# Nanobody recognition of a Nocardia FHA domain-containing protein

The target is an FHA domain-containing protein from Nocardia, and the sequence used may represent only one of its domains. The site consists mainly of strand residues, T11, S13 and the stretch from N20 to T25, bordered by the loop residues G10, D26 and H46.

Target sequence: MRKGDAMAIGTFSYTDADGNGRVLTDPIDTIAYNVQLWMDAEVVNHTDTTAWLHEAEDGDGCSRPLAPGDRIQLGDLVSSVVFG

Starting nanobody: QVQLVESGGGVVQTGDSLMLSCTVSGHISSINAVGWFRQTPRKQREFVAAILTVTDEEIYGNSVKGRFTVSRDNAKNMVYLRMNSLKPEDTAVYFCAVVLDRDFNVGKPSDYNYWGQGTQVTVSS

Predicted starting complex, target first:
């Protein structure tokens, strides 16, 4: 399997800073998806791959995992998501 | 190209149920979500519900959560909106629409690539 060609199969959904639901479908592994997740945002990982929730954009800063099938209501700011 | 046709609208009483159908045809393999929106003359289009085609996840607007159910029949390329406990404020033209992009805002009409013509639902007091 070539790096950068792999995808997390499924959907990753979240509530953005404006209160709108967002969906990432079959996101590409290792790509940073810049998001605006506020405190109390619900995040759902319905993909087959761990989603790493980063405090800074572009996959920077500290991160924490959200396992496949898990959901969480956030208590702090998340600025990007990387799968894999 | 995708074509969408809504049906099932009509006039009902407060507390009644109604089911809307959306027939989806054309190049349907690239659809990532089918959404329902509604519009009254005085307001912008309001997100009602959506179903994600990859996972069958159902997403609902706050005003209809618990009362409406979105579902689909892949064999018939149909998407349904079952509306229970209808209220006068549910009166609107209901549209189905599809998203082709993999990264989208489920509640934002401009992210939907193709739209049906709409079907009128009127709920009397």
């Amino acid at each position: 399997m070539r790096k950068g060609d792999a995808m997390a199969i499924g959907t990753f959904s979240y509530t953005d800073a404006d209160g709108n639901g967002r969906v990432l479908t079959d996101p590409i592994d290792t790509i940073a998806y810049n998001v605006q997740l506020w405190m109390d945002a619900e995040v759902v990982n319905h993909t087959d791959t761990t989603a790493w929730l980063h405090e800074a954009e572009d996959g920077d800063g500290c991160s924490r995992p959200l396992a496949p099938g898990d959901r969480i209501q956030l208590g702090d700011l998340v600025s990007s998501v990387v799968f894999g | 190209q995708v074509q969408l046709v809504e049906s099932g609208g009509g006039v009902v009483q407060t507390g009644d149920s109604l089911m809307l159908s959306c027939t989806v045809s054309g190049h349907i393999s690239s659809i990532n979500a089918v959404g329902w929106f509604r519009q009254t003359p005085r307001k912008q289009r309001e997100f009602v519900a959506a179903i994600l085609t990859v996972t069958d996840e159902e997403i609902y607007g706050n005003s209809v959560k618990g009362r409406f159910t979105v579902s689909r029949d892949n064999a018939k390329n149909m998407v349904y909106l079952r509306m229970n406990s209808l209220k006068p404020e549910d009166t609107a033209v209901y549209f189905c629409a599809v998203v082709l992009d993999r990264d989208f805002n489920v509640g934002k009409p401009s992210d939907y690539n193709y739209w049906g013509q709409g079907t009128q639902v009127t709920v009397s007091s």

Residues are numbered sequentially along each chain, without an antibody numbering scheme. All structures and outcomes are computed, with the effect of each mutation inferred from a modelled complex rather than measured.

In the starting model, the binder's CDR3 runs along the target strand, with R102, F104 and V106 forming backbone hydrogen bonds to target T25, V23 and G21, respectively. CDR2 covers the neighbouring surface around target G10, T11, S13 and H46. Each trial mutates the best design so far, called the working design. Mutations always refer to the binder.

## 1. N105P

Carrying N105P, the binder is predicted to interact more weakly than the starting design. N105 lies in CDR3 against target N20 and R22, whereas the proline variant cannot be placed reliably. Proline restricts the backbone and lacks an amide hydrogen, which may disturb the strand pairing on either side. The mutation is discarded.

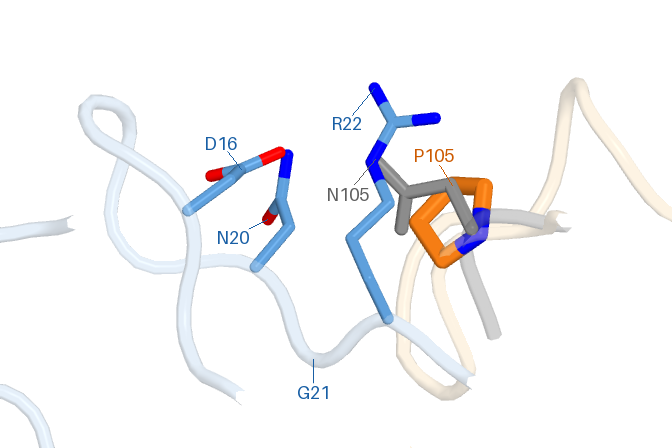
N105P near target N20, G21 and R22, with the old side chain gray, the new one orange and target residues blue. In every panel, a dashed line is a polar contact in that particular model; only those that persist from model to model count as bonds in the text.

## 2. V54L and F104L

The computed result for V54L with F104L is weaker binding. In the working design, V54 of CDR2 touches target G10, and F104 rests on target V23. The variant has no dependable model. Both positions stay hydrophobic, so shape may matter, but the two effects cannot be separated and neither mutation is kept.

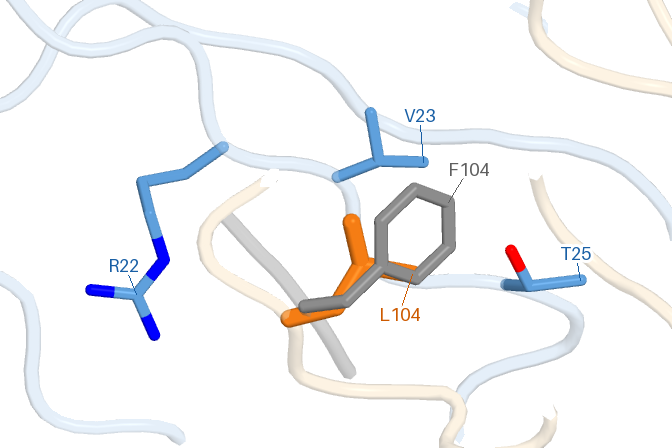
F104L beside target R22, V23 and T25.

## 3. L52A and D103K

Together, L52A and D103K probably impair binding. L52 of CDR2 covers target T11 and V23, D103 lies against target L24, and the variant's placement is uncertain. Alanine removes most of a hydrophobic side chain, while lysine brings positive charge near target R22. Either could be responsible, and both are dropped.

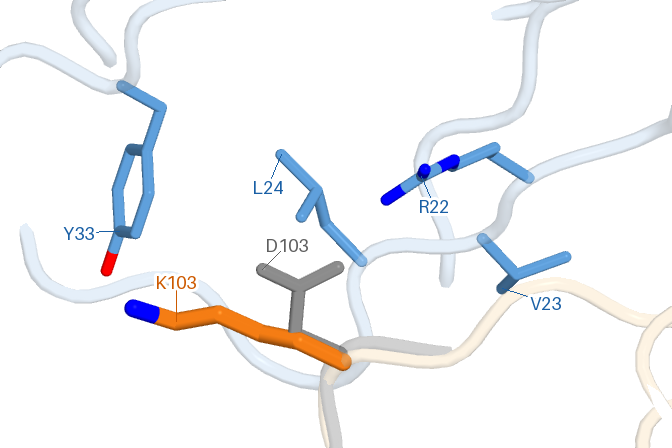
D103K with target R22, V23, L24 and Y33.

## 4. L52I and N105S

For L52I with N105S, predicted binding is down, and no convincing complex emerges. Isoleucine branches closer to the backbone and may fit differently over target T11 and V23, while serine has less reach toward target N20 and R22. The working design is unchanged.

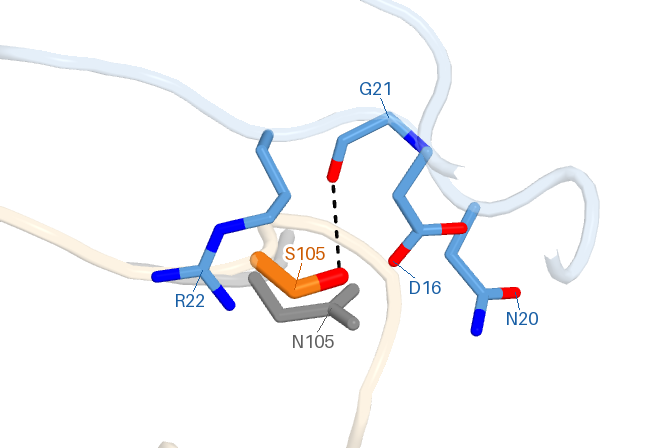
N105S near target D16, N20, G21 and R22.

## 5. I59W

Relative to the working design, I59W is predicted to bind better. In CDR2, I59 only grazes target V23, whereas tryptophan lies against target S13 and G21. These small residues plausibly leave room for a broad ring to settle near the backbone.

Binder N32 in CDR1 also gains contact with target T25. The improvement comes despite the loss of hydrogen bonds from binder T55 to target T11 and from binder E57 to target S13, and of the salt bridge between binder R102 and target D26. I59W enters the working design.

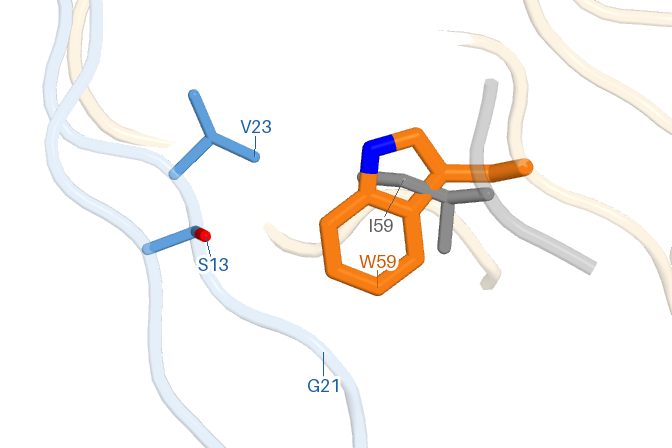
I59W with target S13, G21 and V23.

## 6. F104Q

With F104Q, the modelled interaction is far weaker than that of the working design. Phenylalanine pairs with the backbone of target V23 and covers its side chain, while the glutamine variant has no reliable binding geometry. Glutamine could make the same backbone bond, so this single mutation suggests that the large hydrophobic ring matters. F104 stays.

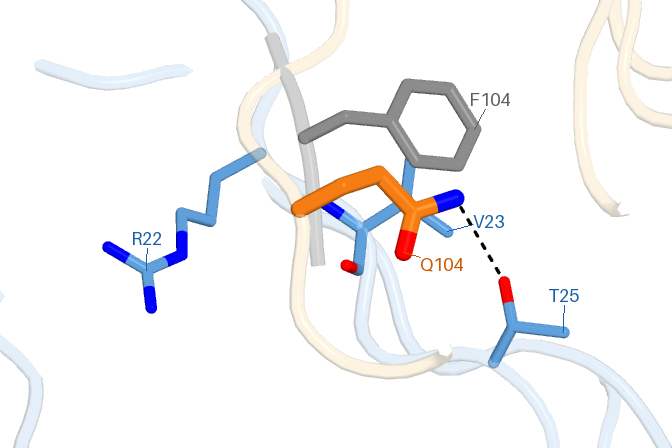
F104Q beside target R22, V23 and T25.

## 7. R102L

The calculation for R102L gives essentially unaltered binding. Leucine preserves the backbone hydrogen bonds and packing at target T25 but loses arginine's additional bonds to the backbone of target T25 and D26. Binder V106 gains packing on target G21, while binder N32 and V54 lose contact with T25. The positive charge appears dispensable, but with no gain the mutation is not adopted.

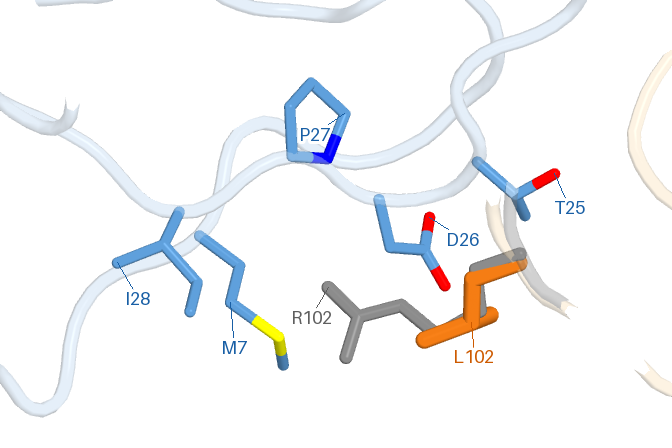
R102L near target T25, D26, P27 and I28.

## 8. L52N and N105Q

L52N combined with N105Q probably impairs binding severely, and the model cannot position the variant with confidence. Asparagine puts a polar amide where leucine covers target T11 and V23, which seems a poor match for valine. The longer glutamine beside target R22 may also contribute. Both are rejected.

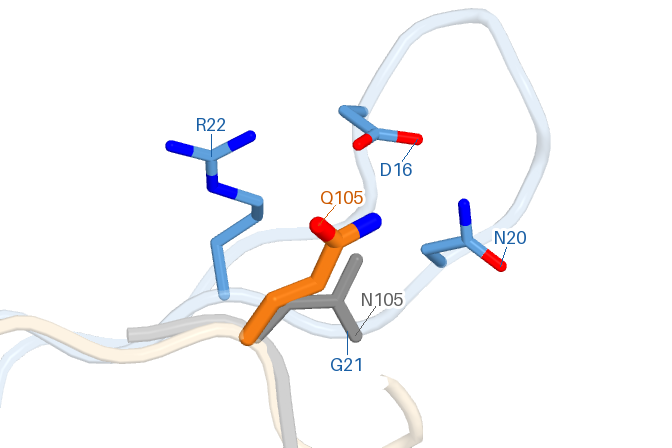
N105Q near target D16, N20, G21 and R22.

## 9. R102I and D103Y

The prediction for R102I with D103Y is a drop in binding. In the working design, R102 bonds to target T25 and D26, and D103 lies on target L24 and now forms a salt bridge with target R22. No trustworthy structure is available for the variant. Since leucine is tolerated at 102, the bulky, uncharged tyrosine is a plausible cause, although isoleucine is not tested alone. Neither is retained.

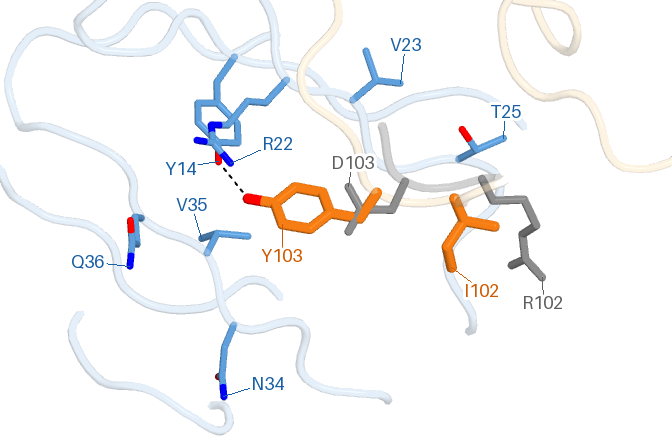
R102I and D103Y with target residues including R22, V23, T25 and V35.

## 10. T55G and N105L

Against the working design, T55G with N105L is expected to bind about equally well. Glycine gives up the CDR2 threonine's packing on target G10 and T11, while leucine rests on target R22 as asparagine does.

Elsewhere, binder W59 gains a hydrogen bond to target T15, and binder V106 packs against target G21. Binder V54 loses contact with target G10 and T25, and binder E57 loses its hydrogen bond to target T11. Gains and losses may cancel, and the pair is not carried forward.

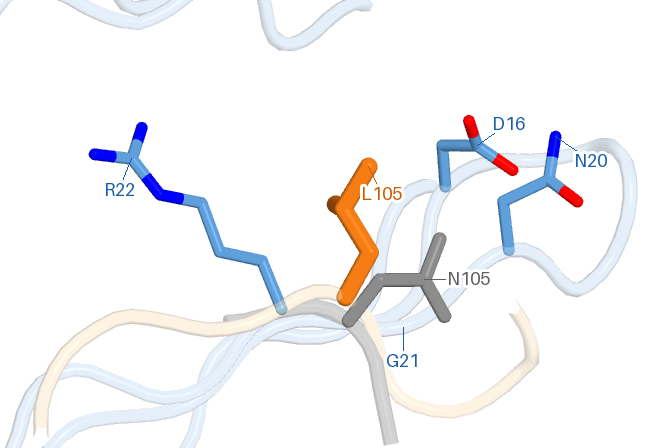
N105L near target D16, N20, G21 and R22.

## 11. E57Y and D103Q

Carrying E57Y and D103Q, the binder forms a far weaker predicted interaction, with no well-defined placement. E57 of CDR2 hydrogen-bonds to target T11 and H46, an arrangement that a bulky tyrosine may not reproduce. Glutamine at 103 also removes the charge that pairs with target R22. Both acidic residues are kept.

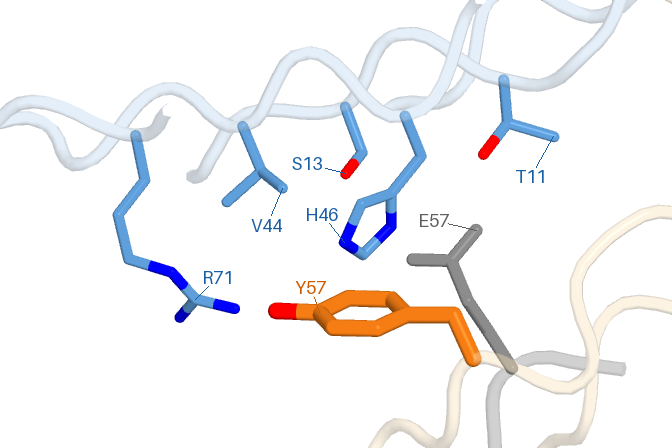
E57Y with target T11, S13, H46 and R71.

## 12. E57G and F104D

Much weaker binding is computed for E57G with F104D, and the complex is again uncertain. Glycine has no side chain to reach target T11 and H46, while aspartate sets a charge against hydrophobic target V23. Given the F104Q result, losing the ring could suffice, so this trial says little about position 57. Both mutations are discarded.

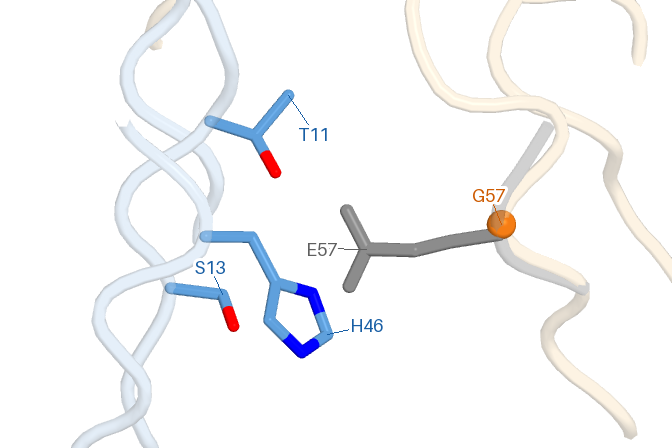
E57G, laid onto the earlier design's pose, near target T11, S13 and H46.

## 13. R102S and F104I

The pair R102S and F104I probably impairs binding, and its contacts cannot be assigned reliably. Serine offers less surface to target T25, and isoleucine replaces the flat ring over target V23 with a smaller, branched group. As with F104L, hydrophobicity alone may not be enough at 104, though the accompanying mutation leaves this open. The working design stands.

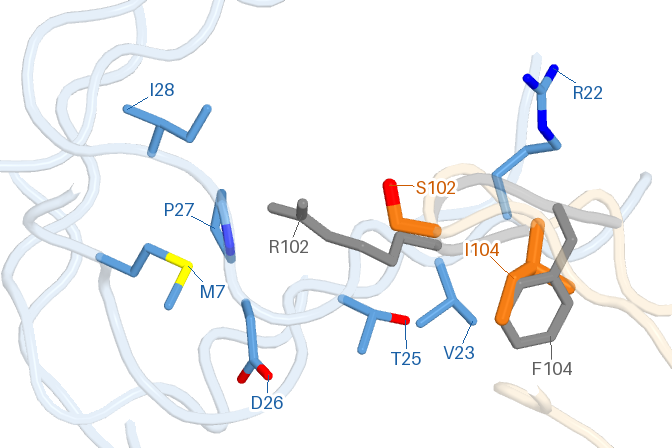
R102S and F104I along target R22, V23, T25 and D26.

## 14. R102T

For R102T, predicted binding is flat. Like leucine, threonine keeps the backbone hydrogen bonds and packing at target T25 without arginine's extra bonds, and binder N32 loses its contact with T25. This supports the inference that position 102 works largely through its main chain. The mutation is not adopted.

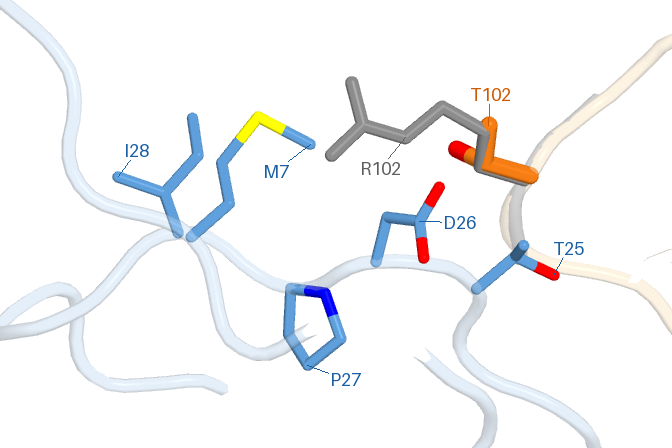
R102T near target T25, D26, P27 and I28.

## 15. D103E and N105I

Compared with the working design, D103E with N105I is predicted to bind better. Glutamate retains the negative charge and the contact with target L24, but not the salt bridge to target R22. Isoleucine packs against both target N20 and R22, where asparagine now reaches only R22. Binder N32 loses contact with target T25.

Isoleucine favors extended backbones and may suit the aliphatic stem of R22, but neither mutation can take the credit alone. Both enter the working design.

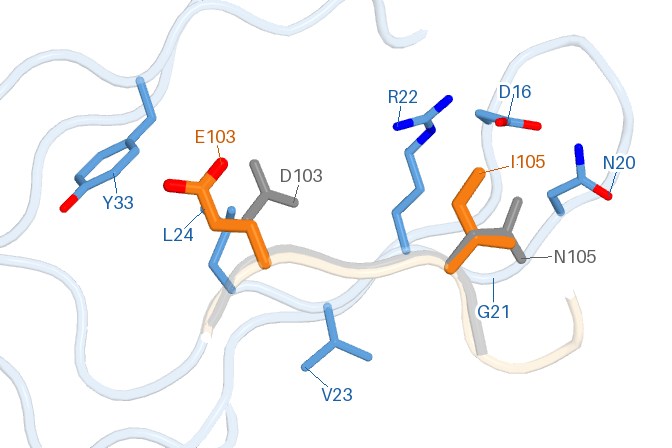
D103E and N105I along target N20, R22, L24 and Y33.

## 16. R102Y and F104Y

With R102Y and F104Y, the modelled interaction is stronger than that of the working design. Y102 keeps the backbone bonds and packing at target T25, though not arginine's extra bonds, and Y104 holds target V23 as phenylalanine does. Contact with T25 is regained by binder N32 and lost by binder V54.

The contacts do not explain the gain, but the result is consistent with a tolerant position 102 and a preference for a ring at 104. Both mutations are carried forward.

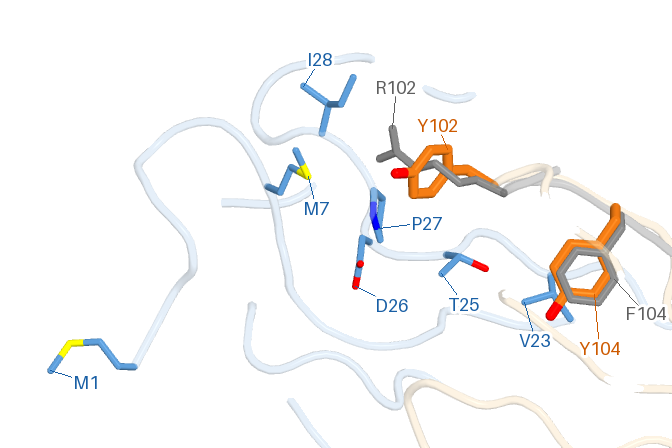
R102Y and F104Y with target M7, V23, T25 and D26.

## 17. V54L and I105T

The computation for V54L with I105T indicates weaker binding. Leucine touches target G10 as valine does. Threonine still lies against target N20 but exchanges packing on target R22 for a hydrogen bond, and binder D111 gains a salt bridge to R22. These exposed polar contacts may not compensate for the lost packing, although V54L could also be responsible. Neither is kept.

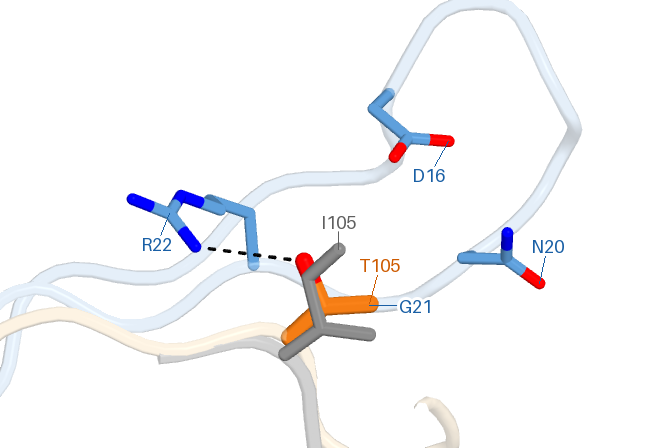
I105T near target D16, N20, G21 and R22.

## The final design and what the target favors

The best design is that of trial 16, carrying I59W, R102Y, D103E, F104Y and N105I. Its predicted binding is far better than that of the starting nanobody, and the modelled interface is moderately confident.

Final sequence: QVQLVESGGGVVQTGDSLMLSCTVSGHISSINAVGWFRQTPRKQREFVAAILTVTDEEWYGNSVKGRFTVSRDNAKNMVYLRMNSLKPEDTAVYFCAVVLDYEYIVGKPSDYNYWGQGTQVTVSS

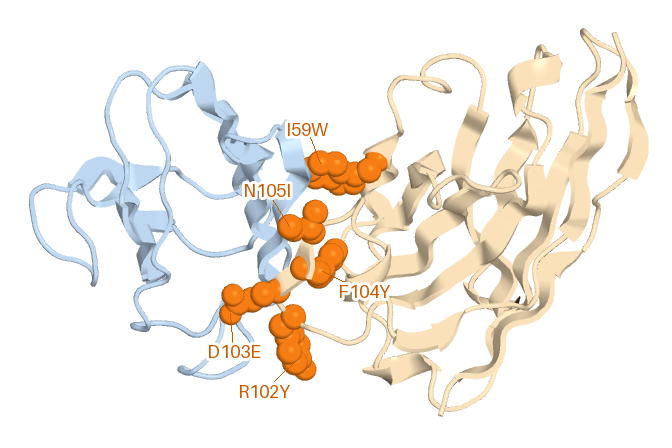
The final complex, with the target pale blue, the binder pale orange and side chains that differ from the start as orange spheres.

The predictions favor a CDR3 whose backbone pairs with target T25, V23 and G21 through binder positions 102, 104 and 106. Position 104 appears to need an aromatic ring over target V23, whereas 102 accepts arginine, leucine, threonine or tyrosine. Between them, an acidic residue is favored at 103, where the final glutamate lies against target L24 and Y33. Isoleucine at 105, favored together with that glutamate, covers target N20 and R22.

In CDR2, the clearest preference is for tryptophan at 59, over target S13 and G21. Leucine at 52 against target V23 and glutamate at 57 beside target T11 and H46 seem worth preserving, although they are only ever replaced in combination with other mutations. The predictions argue against proline at 105 and a non-aromatic residue at 104, and more tentatively against losing the acid at 103. They also caution against valuing salt bridges and side-chain hydrogen bonds for their own sake, since designs can improve while losing them.